How does a small protein satisfy the backbone of a β-strand, cover the oily side chains around it and accommodate the charges at the rim, all at once? That is the problem posed by this site on a VWFA domain-containing protein from a Candidatus Competibacteraceae bacterium. Every structure and binding outcome here is computed, not measured.

Target sequence: MTLDEVEGYVERVILSRYKIREATNYAPPLRLIRDKYPRPQPVPVFVIFFTDGGNADRPASTKLVRELSARPVFVQFVGIGNEDFPFLRKLDELPDRLIDNAGFMHVNDLEAITDAELYDRLLNGFPRWLADARQRGILTA

Starting binder, 67 residues: QREWRLRTLRVRGREVELYAQDPDGLDPLTAVRRSIAVPDDARPRVFLFPGAADAIRRRAARRARLR

Predicted starting complex, target first:
Amino acid sequence: MTLDEVEGYVERVILSRYKIREATNYAPPLRLIRDKYPRPQPVPVFVIFFTDGGNADRPASTKLVRELSARPVFVQFVGIGNEDFPFLRKLDELPDRLIDNAGFMHVNDLEAITDAELYDRLLNGFPRWLADARQRGILTA
Amino acid sequence: QREWRLRTLRVRGREVELYAQDPDGLDPLTAVRRSIAVPDDARPRVFLFPGAADAIRRRAARRARLR
């Protein structure tokens, strides 16, 4: 076994044994949604965003959430796993937005939660946003 | 960085657009139906990152065993 083979073996075995979490980019899907819904419209868009990892593009993602606050879009973030998700909590509480256009729910064990509880939590923030969005003219009649 | 693939599925009579980044994964469509809720008066869009896709598959398998 050459030195190069030993180095390659250690890299492949150690990295696979200690699963290295790939950085997650939230901006590309948020940008896709922003560009798809540029104007007020009668039918709201409900986005569910399932993730189990941290965000590698925090400034871009934050900017896009702010931009989306004036669009007919509500984004429900779902953080899955035994983590705190500090960035998603920050997005949920983001100041200086036209309306509160994002929700966050943390599910530590997605296998254990009942269907009824999961559905209730997914839909919790949407009715309030819908009323606010209609009142502000982000949603047309 | 993998591209987002769009699929369309039906969840309780509603058409849902599902975007996923799992190029090597099994098709999660059946599993997703059990893990989403859709408001009646909205256009649903679901974005599914790879690790979340795995969790949703495991949930669907678990819930099926509990029936």

In the starting model, the binder's third strand pairs with target residues P44 to F50. Binder F47 and F49 reach toward the target helix carrying Y26 and P29. The binder's first helix and following loop cover target F50, Y119, L122 and L123, while its second helix approaches target L110, E111 and D115. All swaps are in the binder, and each mutant is built on and compared with the template, the best design so far.

Does predicted binding survive D24E/D41G/P44V intact?

Result: Yes, and it improves, so this mutant becomes the template. The contacts do not explain why. Binder position 24 stays away from the target, G41 gives up a salt bridge to target R134, and V44 only grazes target F46, as proline did. Valine may suit the pairing strand better than proline, which lacks a backbone NH, but that swap is not tested alone.

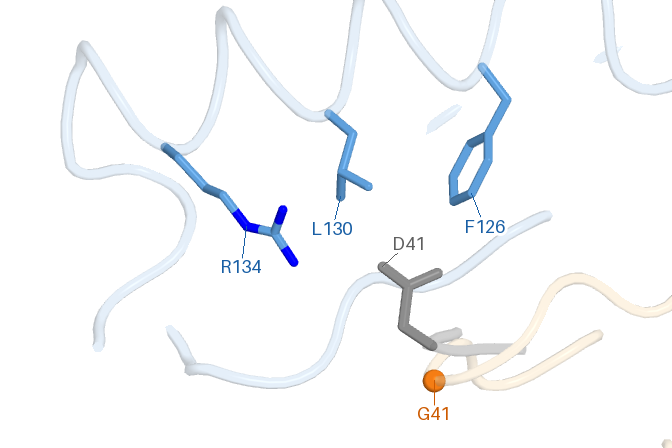
D41G near target F126, L130 and R134, with the old side chain gray, the new one orange and target residues blue. Here and below, any dashes link polar atoms that lie close in one sampled model; a bond that most other predictions lack is treated as absent in the text.

In the model, does Q1S/R34P/R63L tighten or loosen the complex?

Result: It loosens the complex. Binder R34 forms a salt bridge with target D115 and a backbone hydrogen bond to target Y119, and proline keeps neither. Binder I36 also leaves target I48 and F50, suggesting that proline disturbs the first helix. The other swaps remove only glancing contacts.

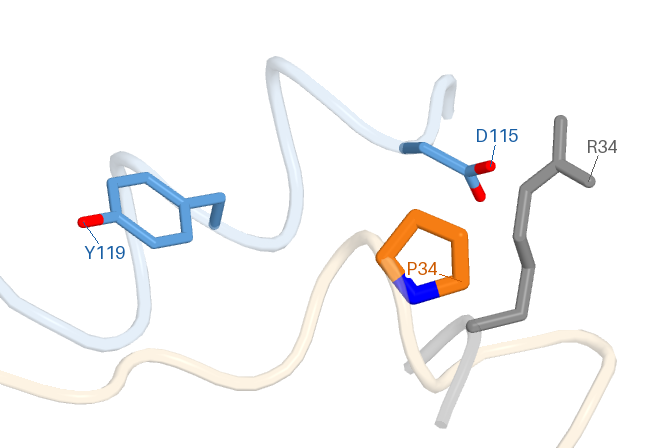
R34P beside target D115 and Y119.

Is Q1R/A55S/R62F predicted to bind more tightly than the template?

Result: No, binding is weaker. Binder R1 gains a salt bridge to target E22, but the polar S55 loses alanine's packing against target I80, and F62 finds no partner. The binder shifts, pulling its I36 off target I48 and F50. The new charge pair apparently cannot make up for these losses.

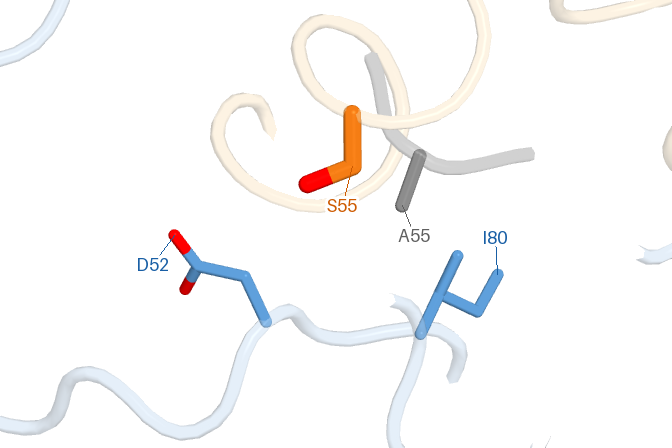
A55S near target D52 and I80, with the old binder laid onto the new pose.

Is binding expected to hold up under S35Y/F49I/A52I/R59M?

Result: No, it weakens. Binder Y35 gains packing against target F50, V107, L110 and L118, I52 reaches target I80, and I49 keeps much of phenylalanine's footprint. However, M59 gives up arginine's salt bridge to target D115 and its hydrogen bonds to the backbone of target L110 and I113. The binder moves and its I56 leaves target F50, so the added hydrophobic bulk may displace the helices instead of seating them.

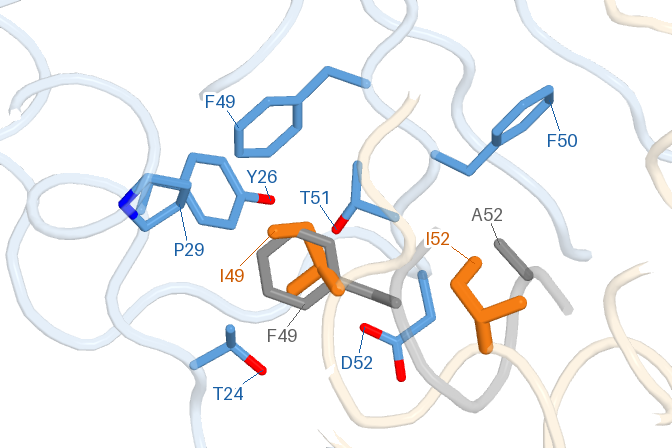
F49I and A52I among target T24, Y26, P29, F49, F50, T51 and D52.

Does G25S/G41D/A61E/R63L make the computed complex tighter or looser?

Result: Neither; it is about the same, and the template stays. Binder positions 25 and 61 do not touch the target, and 41 and 63 only brush it. Restoring aspartate at 41 does not restore its salt bridge, and these peripheral positions seem tolerant.

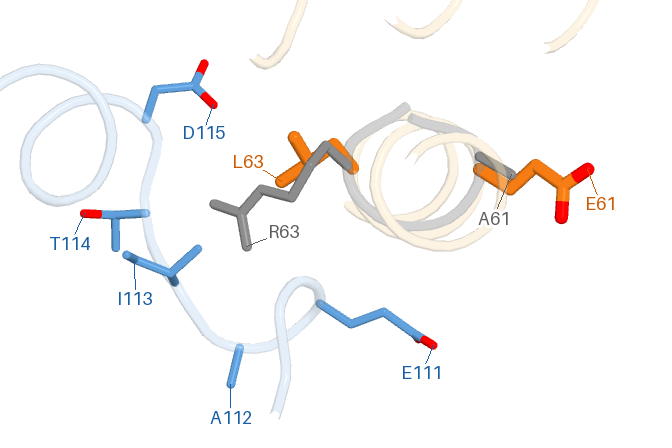
R63L and A61E, shown with target E111 through D115.

Should R2F/S35E/R59A/R63K bind more tightly than the template, according to the model?

Result: No, binding is far weaker. None of the new side chains holds a steady contact. Binder A59 is too short to replace arginine against target L110, D115 and L118, and E35 puts a charge where serine lay near target F50, L118 and L122. Both could contribute. In the shifted pose, binder R34 also loses target D115.

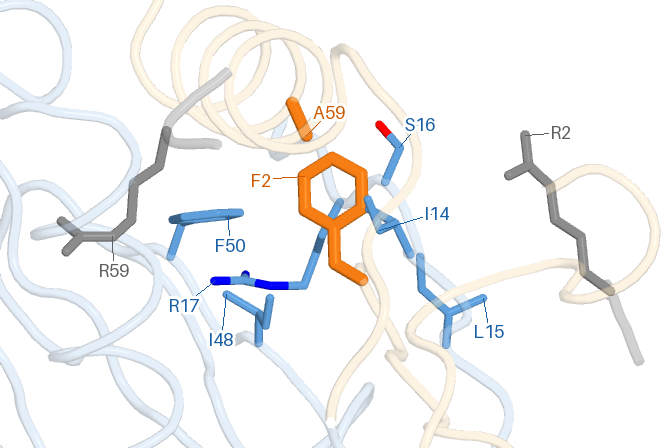
R59A and R2F with target I14 through R17, I48 and F50, the old binder laid onto the new pose.

Does modelled binding come through V44F/F49Q/R59Y/R62F intact?

Result: No, it weakens greatly, and the model cannot place the binder reliably. In the template, binder F49 lies against target T24, Y26, F49 and T51, a partly aromatic patch that polar glutamine should cover poorly. That is a plausible cause, but with no dependable structure the swaps cannot be judged separately.

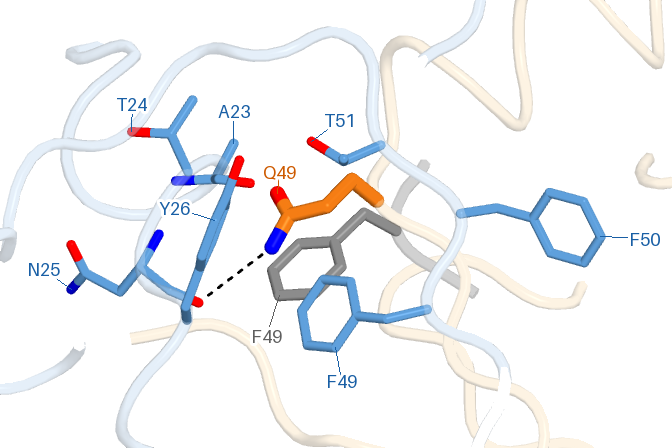
F49Q near target A23 through Y26 and F49 through T51.

Does Y19L/I36R/A37L tighten or loosen the predicted complex?

Result: It loosens it greatly. Binder L19 loses tyrosine's hydrogen bond to target K36 and most of its contact with target L32. Binder R36 abandons target I48 and F50, an unwelcoming surface for a charge. The larger L37 sits on target L123 and P127, away from Y119 and L122, and the displaced binder loses its salt bridges to target K36 and D115.

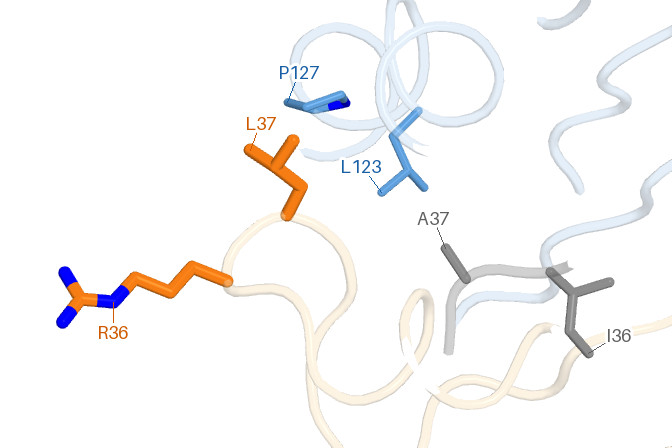
A37L and I36R with target L123 and P127, the old binder laid onto the new pose.

Is V32A/R59Y/R63L/L66R expected to bind more tightly than the template?

Result: Yes, it binds more tightly and becomes the new template. Binder Y59 packs against target L110 and L118 while hydrogen-bonding to D115, so ring and hydroxyl each find suitable chemistry. Binder R66 adds a salt bridge to target D115, and R62 now pairs with it too, while R34 lets go. Binder V38 settles onto target Y119, L122 and L123. Binder A32 and L63 make little or no contact, which points to Y59 and R66 without proving either. The earlier loss with R59Y may therefore reflect its companion swaps.

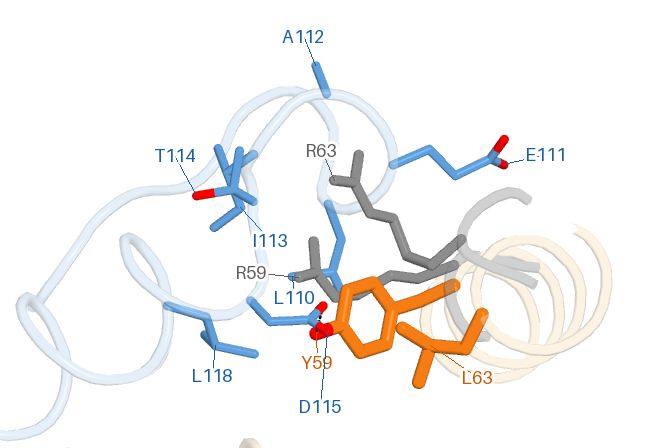
R59Y and R63L beside target L110 through D115 and L118.

Does predicted binding withstand V38D/R45Q/F47Y/G51V?

Result: No, it falls sharply, with no trustworthy arrangement of the chains. Aspartate puts a charge where binder V38 covers target Y119, L122 and L123. Tyrosine adds a hydroxyl where binder F47 meets target P29, I33, V47 and F49. Either could be costly, as could losing binder R45's hydrogen bond to target Y37 or enlarging G51 beside target D52.

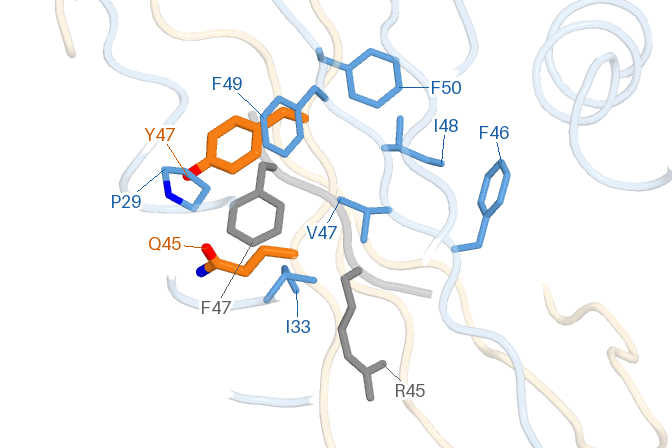
F47Y and R45Q with target P29, I33 and F46 through F50, the mutant laid onto the template's pose.

In the model, is the complex tighter or looser with F49M/A55Q/R62Q?

Result: It is much looser. Binder M49 keeps most of the ring's contacts but misses target P29, and Q55 still touches target I80. Neutral Q62 loses the salt bridge to target D115 and the hydrogen bonds to the backbone of target E111 and I113. The binder shifts, drawing its I36 off target F50 and its V38 off target Y119 and L122. Arginine at 62 may help hold the whole pose.

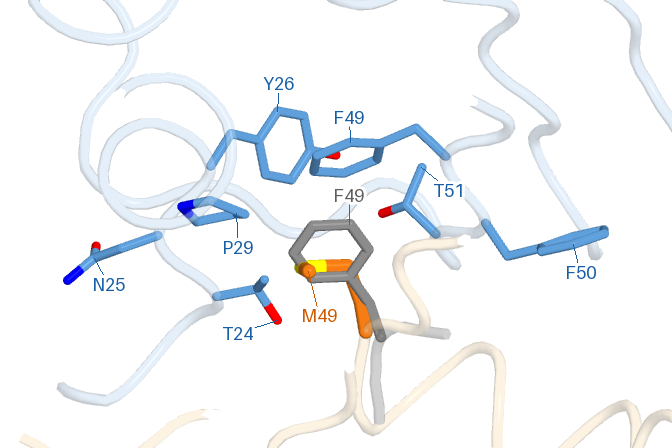
F49M among target T24 through Y26, P29 and F49 through T51.

Is V38A/G51L/R62L predicted to outbind the template?

Result: No, binding is far weaker, and the binder's position becomes uncertain. Alanine at 38 offers less surface to the target's hydrophobic helix, and leucine at 62 cannot pair with target D115. As in the G51V mutant, a side chain replaces a glycine close to target D52. Crowding is possible, though neither mutant isolates it.

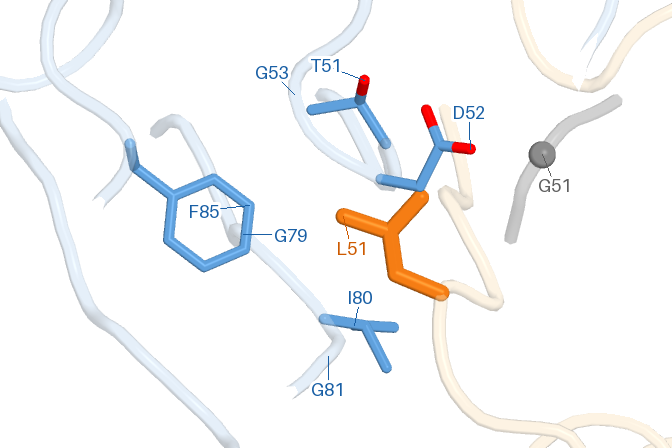
G51L near target T51 through G53, G79 through G81 and F85, the mutant laid onto the template's pose.

Does computed binding survive A42I/I56A/R58Q?

Result: No, it drops steeply, leaving no reliable model of the complex. In the template, binder A42 rests on target P44, I56 on target F50 and R58 on target E111. The swaps may respectively crowd the approach to the strand, open a cavity and remove a favorable charge.

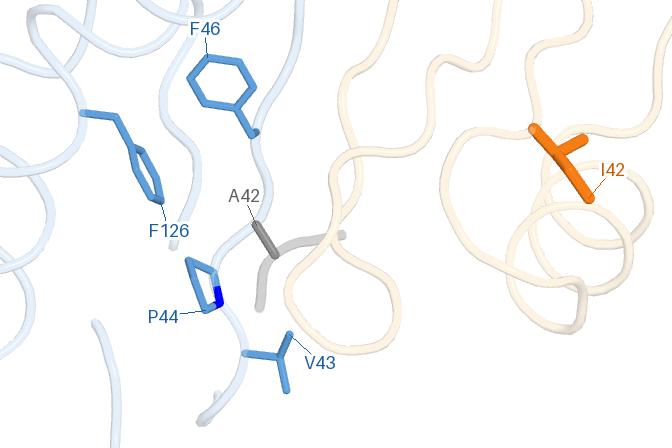
A42I near target V43, P44, F46 and F126, the mutant laid onto the template's pose.

Does F49P/I56V/Y59R tighten or loosen the modelled complex?

Result: It loosens it greatly. Binder P49 has no NH to donate, and the backbone hydrogen bond with target F50 disappears, along with packing against target Y26, P29, F49 and T51. The shorter V56 no longer reaches target F50. Binder R59 regains its salt bridge to target D115, and since arginine served in earlier templates, the other swaps are likelier causes of so large a loss.

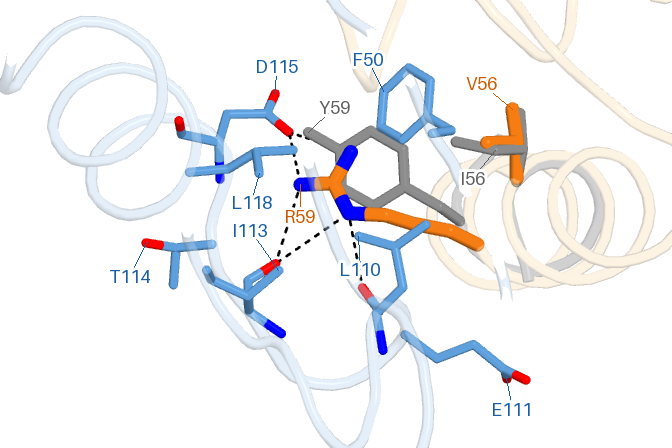
Y59R and I56V with target F50, L110, E111, I113 through D115 and L118.

Does the model have L29Y/R45L/D54A binding more tightly than the template?

Result: No, binding is far weaker. Binder L29 packs against target F50, but tyrosine does not, and binder I36 and V38 lose hydrophobic contacts too. Binder L45 preserves the strand pairing and removes a positive charge near target K36, yet loses packing on target I33 and the hydrogen bond to Y37. Position 54 makes no contact either way. Relieving the repulsion is evidently not enough in this combination.

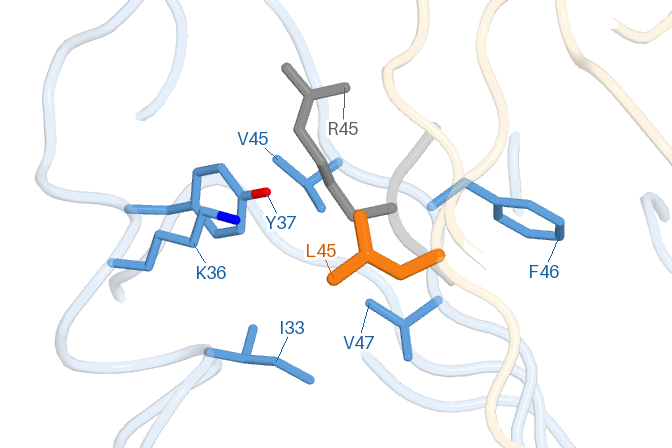
R45L beside target I33, K36, Y37 and V45 through V47.

Is binding predicted to stay intact with P39E/V44A/V46I/L48V?

Result: No, it weakens greatly, and no convincing complex emerges. Binder P39 nestles against target F46, L123 and F126, where glutamate would bring charge into a hydrophobic pocket. The other swaps look mild, but all lie in the pairing strand, and binder V46 may have little spare room against target I48 and F50.

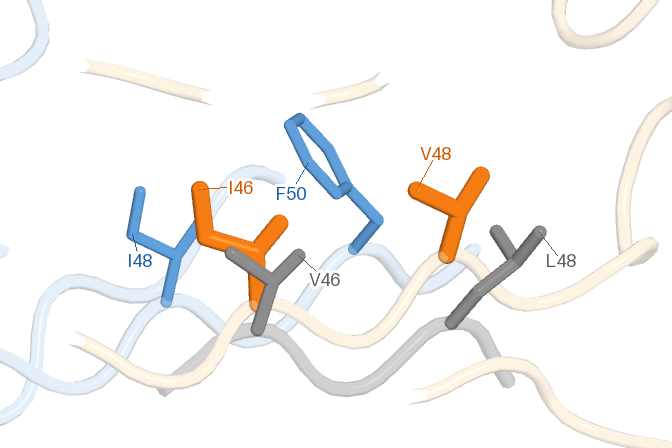
V46I and L48V beside target I48 and F50, the mutant laid onto the template's pose.

Does R45Y/L48V/R62E leave the computed complex tighter or looser?

Result: It leaves it much looser. Binder Y45 packs broadly against target I33, K36, Y37, V45 and V47 and keeps the hydrogen bond to Y37, while V48 still only skims target F50. Binder E62, however, trades arginine's polar bonds for a negative charge near target E111 and D115, a likely source of repulsion. The pose shifts, and binder E17 loses its salt bridge to target K36.

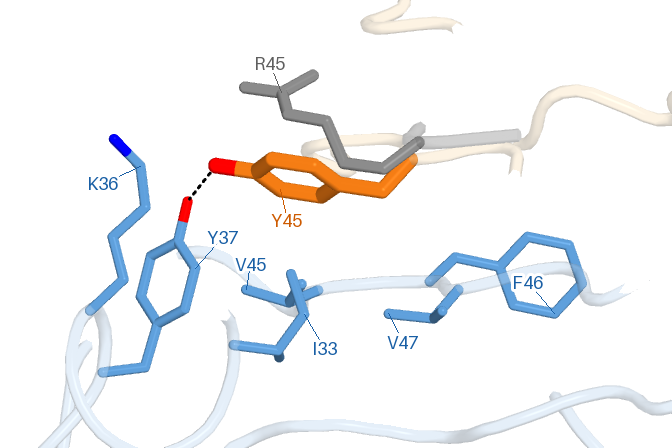
R45Y beside target I33, K36, Y37 and V45 through V47, with the old binder laid onto the new pose.

Is tighter binding expected from F47Y/F49Q/A52Y/A55V than from the template?

Result: No, binding is far weaker, and the model settles on no dependable placement. Both binder phenylalanines become more polar. Meanwhile, the alanines that fit against target F50, T51 and I80 grow larger, which could push the second helix away. The individual costs cannot be separated.

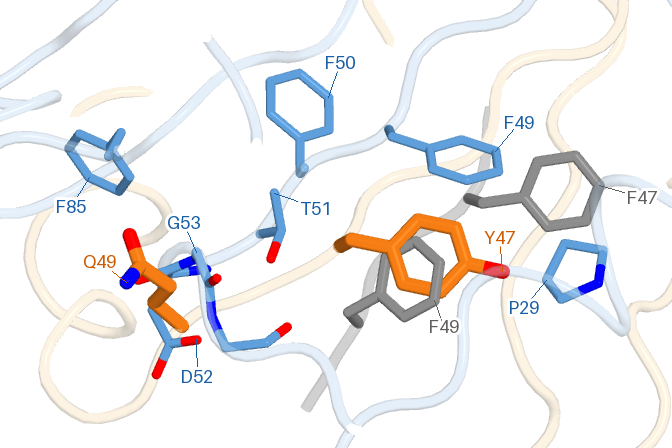
F49Q and F47Y with target P29, F49 through G54 and F85, the mutant laid onto the template's pose.

Does modelled binding hold with V38A/R45F/F47Y?

Result: No, it weakens sharply, and the complex cannot be modelled with confidence. Binder A38 offers less hydrophobic cover, and F45 cannot make the side-chain hydrogen bond to target Y37. Every mutant containing F47Y fares this way, consistent with a hydroxyl being unwelcome among target P29, I33, V47 and F49, although other swaps always accompany it.

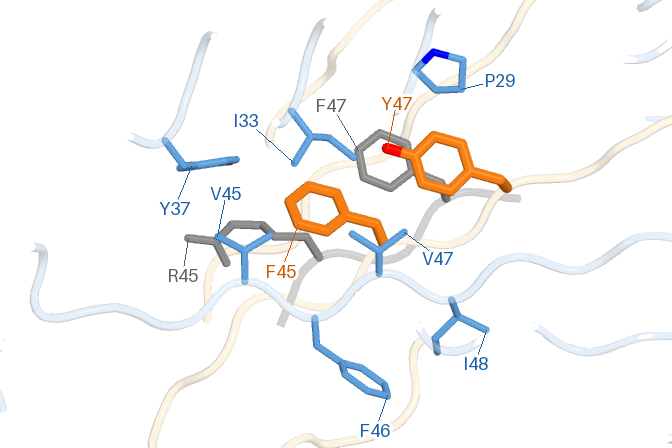
F47Y and R45F with target P29, I33, Y37 and V45 through I48.

The best design overall carries D24E/D41G/P44V and V32A/R59Y/R63L/L66R. It is predicted to bind more tightly than the starting binder, through a confidently modelled interface.

Final sequence: QREWRLRTLRVRGREVELYAQDPEGLDPLTAARRSIAVPDGARVRVFLFPGAADAIRRYAARLARRR

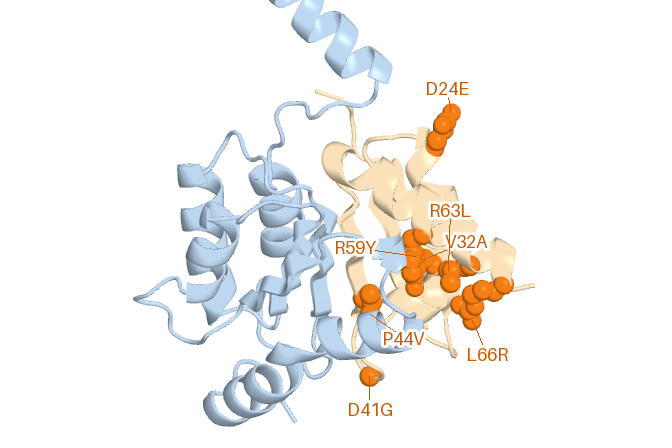
The final complex, with the target pale blue, the binder pale orange and side chains that differ from the start as orange spheres.

What does this target want from a binder? The predictions favor unbroken backbone pairing from binder R43 to F49 along target P44 to F50, with phenylalanines at 47 and 49. They favor binder L29, I36, V46 and I56 around target F50, and V38 and P39 against target Y119, L122, L123 and F126. Small residues appear to suit binder positions 51, 52 and 55. At the rim, the favored design has Y59 spanning target L110, L118 and D115, R62 and R66 pairing with D115, R45 hydrogen-bonding to target Y37, and E17 pairing with target K36.

Because the swaps come in groups, each preference is an inference. The predictions argue against charged or polar groups in the hydrophobic patches, proline at binder 34 or 49, extra bulk at the start of the second helix, and loss of the positive charge at 62. A new local contact seems to be worth little if it unseats the rest of the binder.